# Designing a minibinder against a minor capsid protein

Target, minor capsid protein: MRYNKRVSFSKETKGSYNPKTSKYDVKEQVYNEVPCNISPLSPQRTNLEYGDVTKDINVIRLNGYFEPQVTHAYIKGVKHIITKRIDYEHDTVFYAEEVK

Starting binder: SEEVKDLLWDLAENFYDEVEGPDGEDRIPVIDITHNVLISLVEKGIPLTPENFLARARELIERTREDPRIIPILREMLRAKPGFFDEVERALQ

Modelled complex:
Amino acid sequence: MRYNKRVSFSKETKGSYNPKTSKYDVKEQVYNEVPCNISPLSPQRTNLEYGDVTKDINVIRLNGYFEPQVTHAYIKGVKHIITKRIDYEHDTVFYAEEVK
Amino acid sequence: SEEVKDLLWDLAENFYDEVEGPDGEDRIPVIDITHNVLISLVEKGIPLTPENFLARARELIERTREDPRIIPILREMLRAKPGFFDEVERALQ
Repeated sequence: MRYNKRVSFSKETKGSYNPKTSKYDVKEQVYNEVPCNISPLSPQRTNLEYGDVTKDINVIRLNGYFEPQVTHAYIKGVKHIITKRIDYEHDTVFYAEEVK
Repeated sequence: SEEVKDLLWDLAENFYDEVEGPDGEDRIPVIDITHNVLISLVEKGIPLTPENFLARARELIERTREDPRIIPILREMLRAKPGFFDEVERALQ
């Protein structure tokens, strides 16, 4: 099946300053277990797009348009930062860099 | 339908692989554009012709801000496999 993988998304935004921690809180919205196709970006394309062949970039394809705005993706629990989003007419594609 | 979208993906991927060779680098934009254009033409009942395909692909590339150099790639792929749209029509029956 083309959409046989699962991805979870989150939208992390900067919240209010927390004087107890001396940090800004993070607000998070979560979208769990979205069906997807996942394939790695080649080292050559990674170098062309990001200037660094050592980056681990995954291309995440969804079956249809994904209306929510999101900032991070979790593939098998591994956190990724979404670096690019393309809304084609019939699907949404995310490029996501693994956070190491 | 999901079956049609899945079928059109397989056709788009095979189209790219047949005309670009086994391991074209960064095929993702080309295959995704081909797939989305095929879905659009089929759903709207627009005839599958090189002219209609390329016109729709150009609109999609402009809207998504993808690389316009994808258009000449698609044109050469259609020239290399002139029976592609007949194959799509047969598969949809």

Structures and outcomes here are computed rather than measured, with each effect drawn from a comparison of predicted interfaces.

## The binder's helices and the target around Tyr88

Let's talk about p.Val4Glu, the first step. Val4 sits in helix 1 of the binder and makes no lasting contact with the target. The mutation is predicted to leave binding about the same. Glu4 also stays clear of the target, which probably explains why the new charge matters little, although a few contacts shift elsewhere. The starting binder remains the parent sequence, the best design so far and the one on which the next step builds.

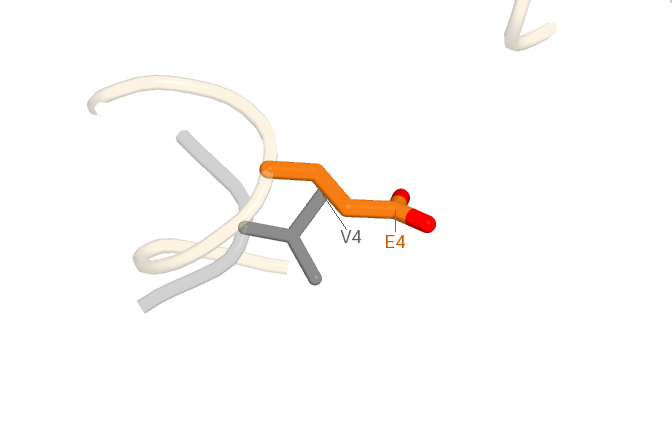
Close-up of p.Val4Glu, with the old side chain in gray and the new one in orange; target residues, blue in close-ups, are too distant to appear here. These views use one predicted model apiece and draw its polar contacts as dashes; the discussion ignores those that don't recur across predictions.

Step 2, p.Glu66Arg, reverses the charge of a binder loop residue that hydrogen-bonds to target Tyr88. The mutation is predicted to be unfavorable for binding and is dropped. The variant cannot be placed reliably on the target, so its contacts are unknown. Arginine's side chain donates hydrogen bonds where glutamate's accepts them, and it may be a poorer partner for this tyrosine.

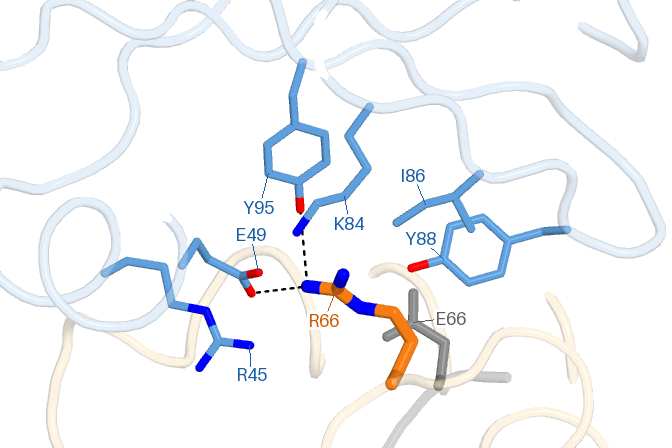
Binder p.Glu66Arg with target Arg45, Glu49, Lys84, Ile86, Tyr88 and Tyr95.

Step 3 makes p.Asp32Gly in helix 2. Binder Asp32 rests against target Arg61 and Tyr88 and forms a salt bridge with the arginine, while lying near the like-charged target Asp91. In our computational screen, the mutation is predicted to weaken binding, and it is not kept. No dependable complex emerges. Losing the salt bridge and adding a flexible glycine to a helix probably outweigh any relief from repulsion.

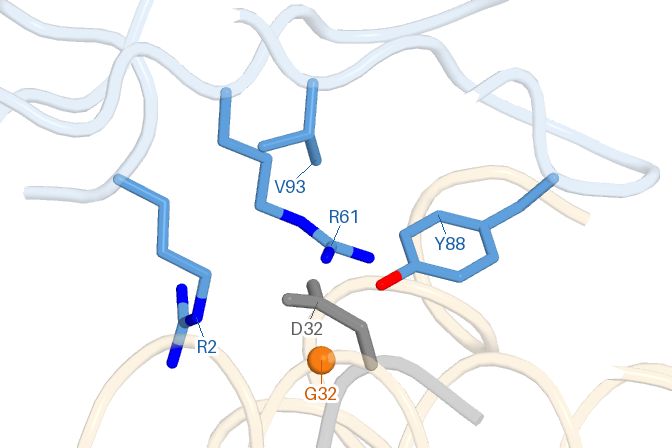
Binder p.Asp32Gly with target Arg2, Arg61, Tyr88 and Val93.

Step 4, p.Asn36Ile, lies one turn further along. Binder Asn36 contacts target Tyr88 and His90, and hydrogen-bonds to the His90 backbone and to target Asp91. With this mutation, the binder is expected to bind far less strongly, so the parent sequence stands. The modelled arrangement is uncertain, but a stiff, β-branched side chain with no polar group may fit badly against this polar target loop.

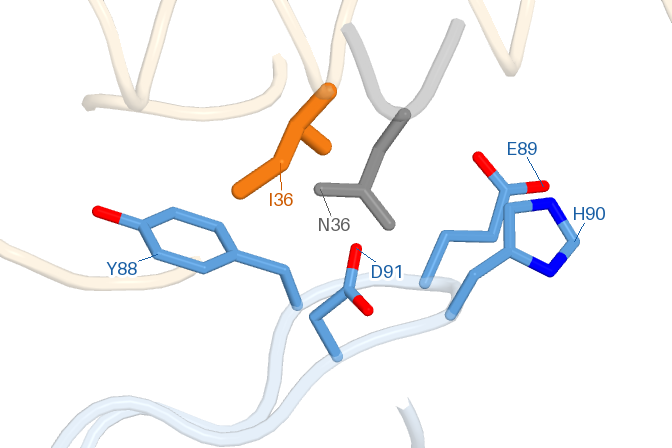
Binder p.Asn36Ile beside target Tyr88, Glu89, His90 and Asp91.

For step 5, let's talk about p.Glu2Thr, near the start of helix 1, where binder Glu2 hydrogen-bonds to target Asn63. It is predicted to hurt binding and is set aside. The structure is too uncertain to show what Thr2 touches. Threonine can form hydrogen bonds, but it may lack the reach to do so here.

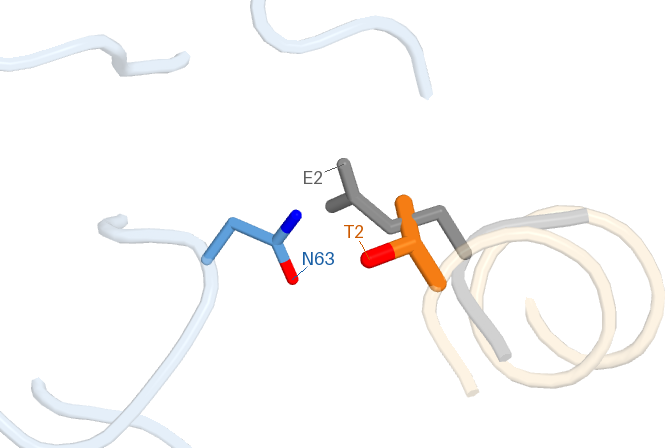
Binder p.Glu2Thr with target Asn63.

Step 6 is p.Leu60Phe in helix 3, where binder Leu60 lies against target Tyr88. The mutation is computed to be highly unfavorable for binding, and leucine stays. No trustworthy placement of the variant is found. Both side chains are hydrophobic, so shape is the likely problem: a broad, rigid ring may not fit where leucine does.

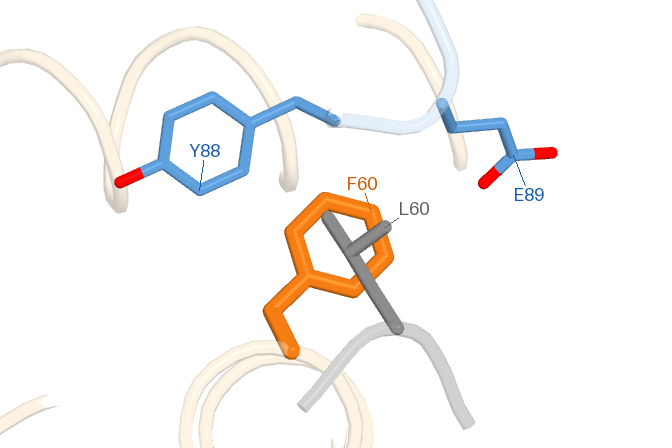
Binder p.Leu60Phe with target Tyr88 and Glu89.

## Around target Arg61 and Tyr88, and behind the contact surface

Step 7 combines p.Ile28His and p.Asp86Ala. Binder Ile28, in the loop before helix 2, only grazes target Arg61, and binder Asp86 in helix 5 has no regular partner on the target. In our computational screen, the pair is predicted to strengthen binding, and both mutations enter the parent sequence. Neither His28 nor Ala86 holds a steady contact with the target. The contacts therefore do not explain the gain, and it cannot be assigned to either mutation alone.

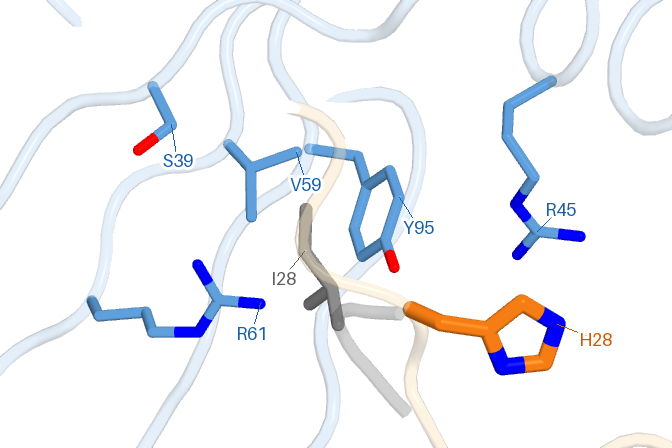
Binder p.Ile28His with target Ser39, Arg45, Val59, Arg61 and Tyr95.

Step 8 tries p.Leu60Phe on this new parent sequence, in which Leu60 still meets target Tyr88. With the mutation, the binder is expected to bind less strongly, and it is not carried forward. Phe60 leans on target Glu89 instead of Tyr88. Binder Lys5 gains a salt bridge to target Asp91 and binder Glu43 engages target His90, but binder Asn36 loses its hold on that histidine. The larger ring seems to nudge the interface out of register.

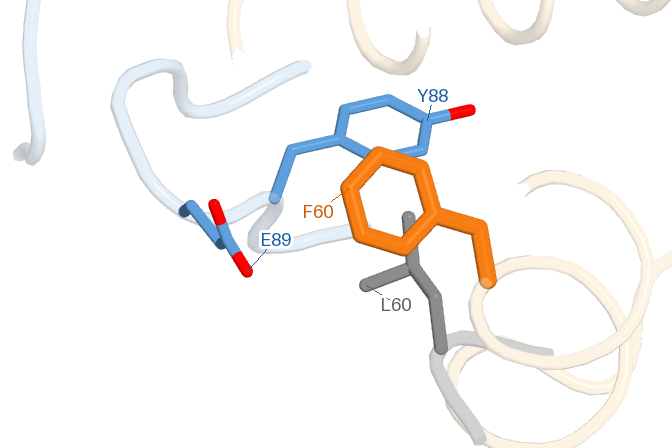
Binder p.Leu60Phe in step 8, beside target Tyr88 and Glu89.

Step 9 brings us to p.Leu11Glu, at a helix 1 position with no persistent target contact. It is predicted to help binding and joins the parent sequence. Glu11 does not engage the target either, though binder Asp32 is no longer close to target Asp91. Reduced repulsion might contribute, but the same separation occurs in step 8 without a net gain, so the cause remains unclear.

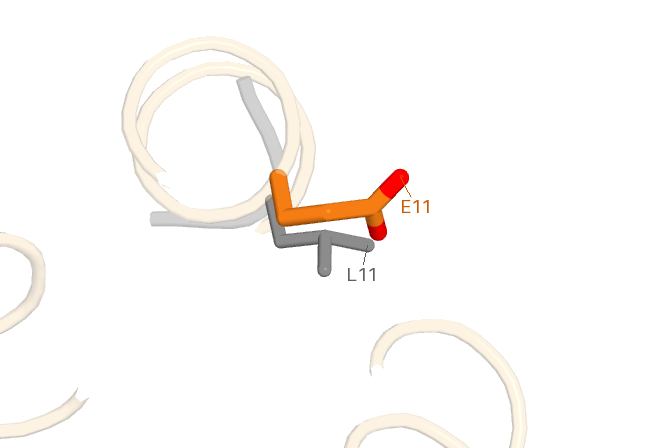
Binder p.Leu11Glu, with no target residue near enough to draw.

Step 10 returns to p.Val4Glu, with Val4 still away from the target. This time the mutation is predicted to be unfavorable for binding, and valine is retained. Glu4 finds no target partner, so contacts offer no explanation. One possibility is that helix 1, now carrying Glu11, tolerates further negative charge less well. A mutation that is neutral in one sequence need not be neutral in a close relative.

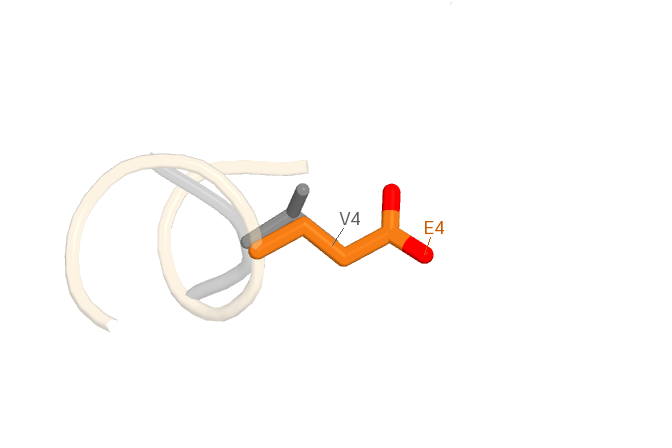
Binder p.Val4Glu in step 10, with no target residue in drawing range.

Step 11 makes p.Trp9Phe in helix 1. In the current parent sequence, Trp9 sits against target Met1 and Arg61. Our computational screen predicts that the mutation greatly weakens binding, and it is discarded. Phe9 still reaches Met1 but loses Arg61. Tryptophan's larger, electron-rich ring is generally a good partner for arginine, and phenylalanine is probably too small to span this site.

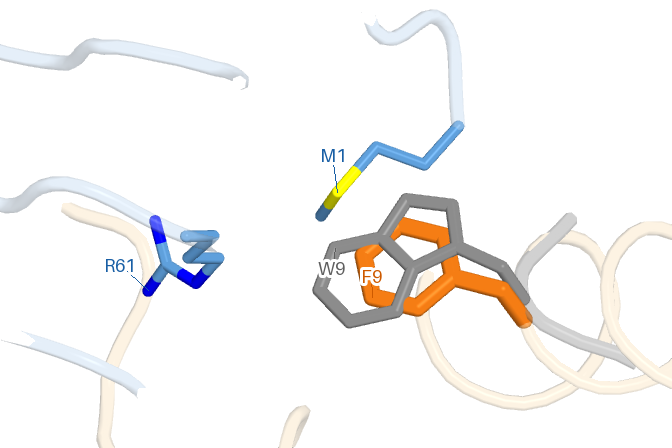
Binder p.Trp9Phe with target Met1 and Arg61.

## The target loops at Glu89 and Asn63

Step 12, p.Asn36Tyr, replaces the helix 2 asparagine that touches target Tyr88 and His90 and hydrogen-bonds to the His90 backbone. If the binder carries this mutation, it is expected to bind about as strongly, so the parent sequence is unchanged. Tyr36 lies across target Tyr88, Asp91 and Val93. Binder Lys5, Glu25 and His28 pick up contacts, while binder Asp32, Ile39 and Glu66 give some up. These changes seem to cancel. Unlike isoleucine, tyrosine may have the reach and polar tip to support an alternative fit.

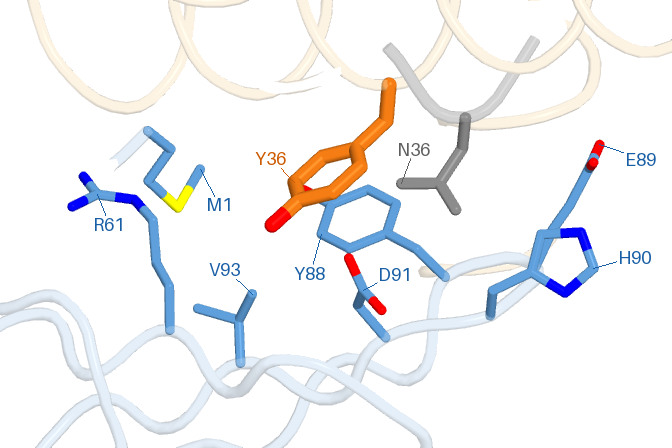
Binder p.Asn36Tyr with target Met1, Arg61, Tyr88, Glu89, His90, Asp91 and Val93.

In step 13, let's talk about p.Glu2Leu together with p.Ser40Asn. Binder Glu2 hydrogen-bonds to target Asn63, and binder Ser40 in helix 2 lightly brushes target Glu89 and His90. The pair is predicted to hurt binding and is left behind. Leu2 only skims Asn63, and Asn40 engages its neighbors no more than serine does. The lost hydrogen bond is a plausible cause, consistent with p.Glu2Thr, but this step does not separate the two mutations.

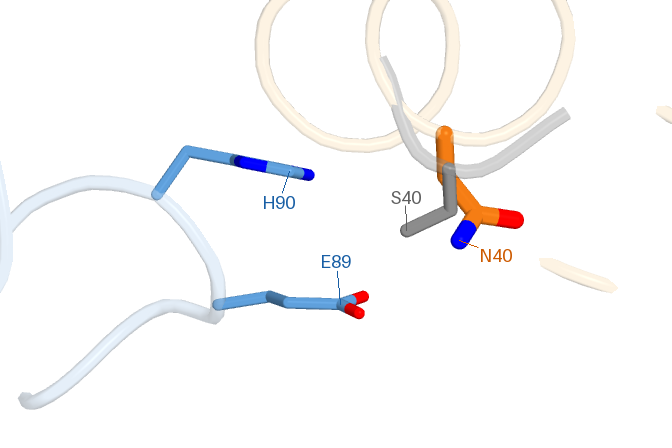
Binder p.Ser40Asn with target Glu89 and His90.

Step 14 pairs p.Arg56Met with p.Arg63Glu in helix 3. Both binder arginines form salt bridges with target Glu89. The combination is predicted to be very unfavorable for binding and is rejected. The resulting complex is too uncertain for its contacts to be read. Together, the mutations remove the positive charges facing Glu89 and introduce a negative one, which probably turns attraction into repulsion, though each mutation's share is unknown.

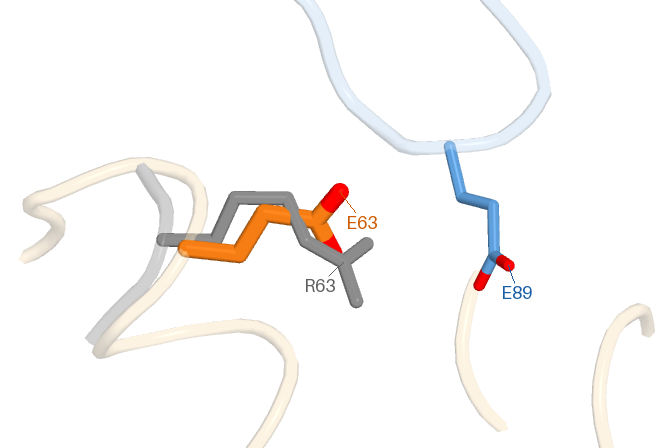
Binder p.Arg63Glu with target Glu89, the variant overlaid on the pose of the parent sequence.

## The binder's loops and the target near Ser42, Arg45 and Ile86

Step 15 makes p.Pro29Trp at the start of helix 2, where the proline has glancing contact with target Arg45, Tyr88 and Tyr95. In our computational screen, the mutation is predicted to weaken binding sharply, and proline stays. The variant has no well-defined position on the target. Tryptophan may be too bulky for the space, and proline may also help set the turn into the helix.

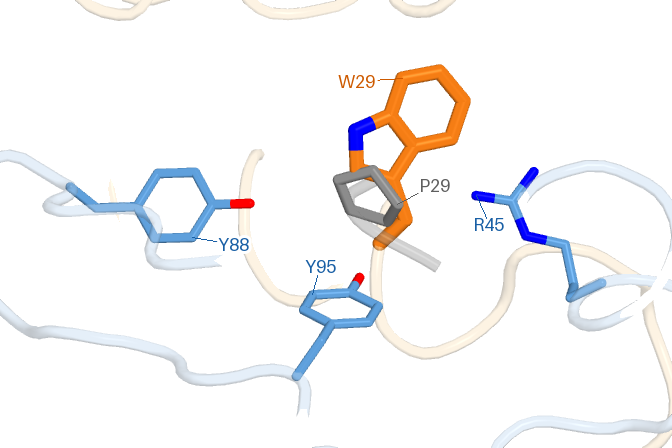
Binder p.Pro29Trp with target Arg45, Tyr88 and Tyr95, the variant overlaid on the pose of the parent sequence.

Step 16, p.Glu66Met, revisits the loop glutamate that hydrogen-bonds to target Tyr88. With this mutation, the binder is expected to bind less strongly, so the parent sequence keeps Glu66. Met66 settles against target Ile86 and Tyr88, but the hydrogen bond is gone and binder Thr64 loses contact with Tyr88. Hydrophobic contact apparently does not make up for the polar interaction.

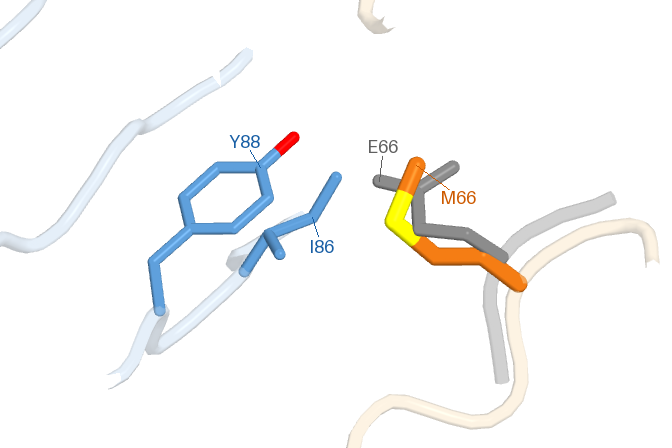
Binder p.Glu66Met with target Ile86 and Tyr88.

For step 17, let's turn to p.Glu20Ile in helix 1, where Glu20 has no sustained contact with the target. It is predicted to help binding a great deal and becomes part of the parent sequence. Ile20 has no steady target contact either, and the new interactions appear elsewhere. Binder Asp23 hydrogen-bonds to target Ser42, binder Asp26 meets target Leu41, and binder Ile33 meets target Tyr88. The effect is probably indirect: isoleucine may steady the end of helix 1 and so position the loop that follows.

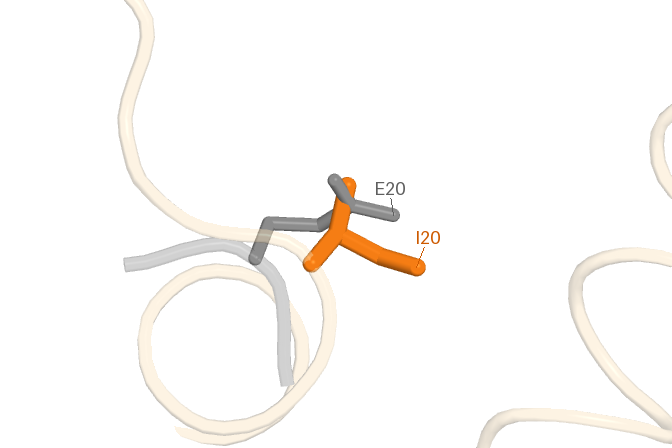
Binder p.Glu20Ile, with no target residue close enough to show.

Step 18 combines the loop mutations p.Asp26Glu and p.Glu66Leu. Binder Asp26 nestles against target Leu41, Ser42 and Arg45, hydrogen-bonding to the serine's backbone and side chain and forming a salt bridge with the arginine. Binder Glu66 touches and hydrogen-bonds to target Tyr88. The pair is computed to be strongly unfavorable for binding and is not adopted.

Glu26 loses the aspartate's interactions and ends up near the like-charged target Glu49, while Leu66 contacts target Ile86 and Tyr88 without a hydrogen bond. Binder Asp23, Glu25 and Arg27 also lose contacts, although binder His28 and Asn36 gain some. Glutamate's extra length may dislodge the loop, but a hydrophobic residue at position 66 already carries a predicted cost in step 16, so both mutations could contribute.

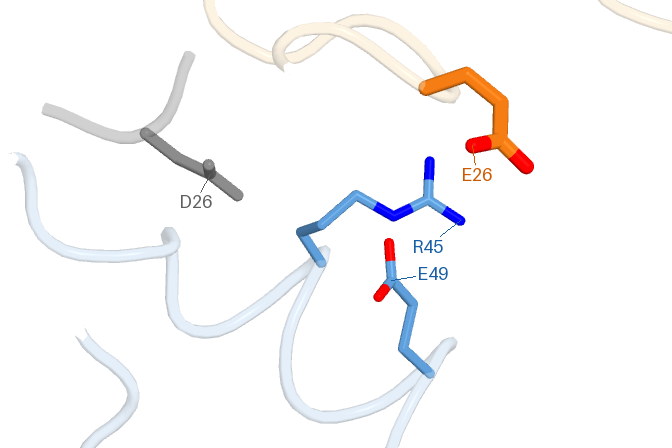
Binder p.Asp26Glu with target Arg45 and Glu49, the old binder overlaid on the new pose.

Step 19 joins p.Ser40Thr with p.Glu66Tyr. In the current parent sequence, Ser40 in helix 2 hydrogen-bonds to target Glu89 and His90, and the loop residue Glu66 rests on and hydrogen-bonds to target Tyr88. Our computational screen predicts much weaker binding for the pair, and neither is kept.

Thr40 preserves the serine's hydrogen bonds and presses against Glu89. Tyr66 leaves Tyr88, hydrogen-bonding to target Glu49 and Tyr95 and lying against target Glu49 and Ile86. The binder loop before helix 2 also rearranges: Glu25 changes partners and His28 gains one, while Asp23 releases target Ser42 and Asp26 releases target Leu41. The new contacts seem to be worth less than those they displace, though neither mutation is tested alone.

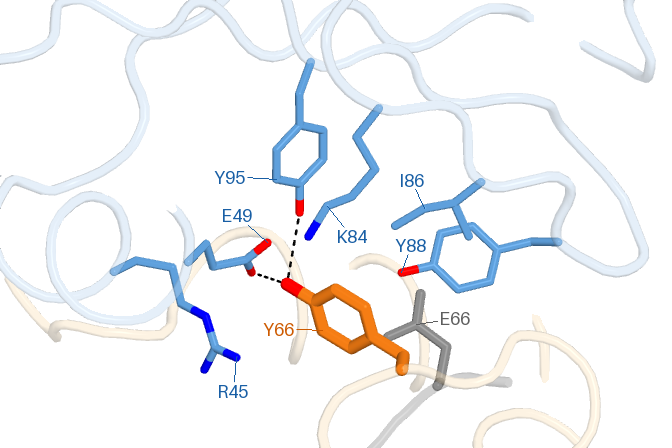
Binder p.Glu66Tyr with target Arg45, Glu49, Lys84, Ile86, Tyr88 and Tyr95.

## The whole interface

The best design is the parent sequence established in step 17. It carries p.Leu11Glu, p.Glu20Ile, p.Ile28His and p.Asp86Ala, has a confidently modelled interface, and is predicted to bind far better than the starting binder.

Final binder: SEEVKDLLWDEAENFYDEVIGPDGEDRHPVIDITHNVLISLVEKGIPLTPENFLARARELIERTREDPRIIPILREMLRAKPGFFAEVERALQ

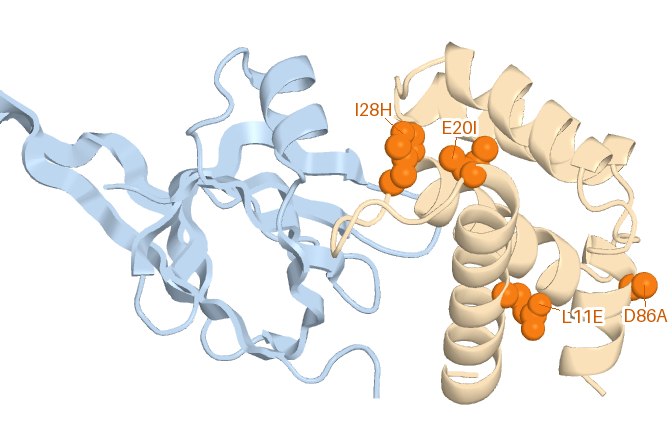
The final complex, with the target in pale blue, the binder in pale orange and the side chains that differ from the start as orange spheres.

The predictions favor a binder that fits closely around target Tyr88, here through binder Asp32, Ile33, Asn36, Leu60, Thr64 and Glu66. Position 60 does better with leucine than with phenylalanine, and position 66 does best with a glutamate that can hydrogen-bond to the tyrosine. Position 36 accepts asparagine or tyrosine, but fares poorly with isoleucine. Nearby, binder Ile39 and Ser40 give target His90 a hydrophobic and a small polar partner.

Around this center, the predictions favor matching charges: binder Arg56 and Arg63 opposite target Glu89, binder Asp32 opposite target Arg61, and binder Asp26 opposite target Arg45. They also favor the large ring of binder Trp9 against Arg61, the reach of binder Glu2 toward target Asn63, and the short hydrogen-bond acceptors of binder Asp23 and Asp26 at target Ser42.

The modelled results argue against adding bulk at binder positions 29 and 60, shrinking Trp9, removing salt bridges, or trading the hydrogen bonds of Glu2 and Glu66 for hydrophobic contact. Every retained mutation lies at a position with little or no direct target contact. For this target, the predictions favor preserving the side chains that form the interface and varying the residues that may hold them in place.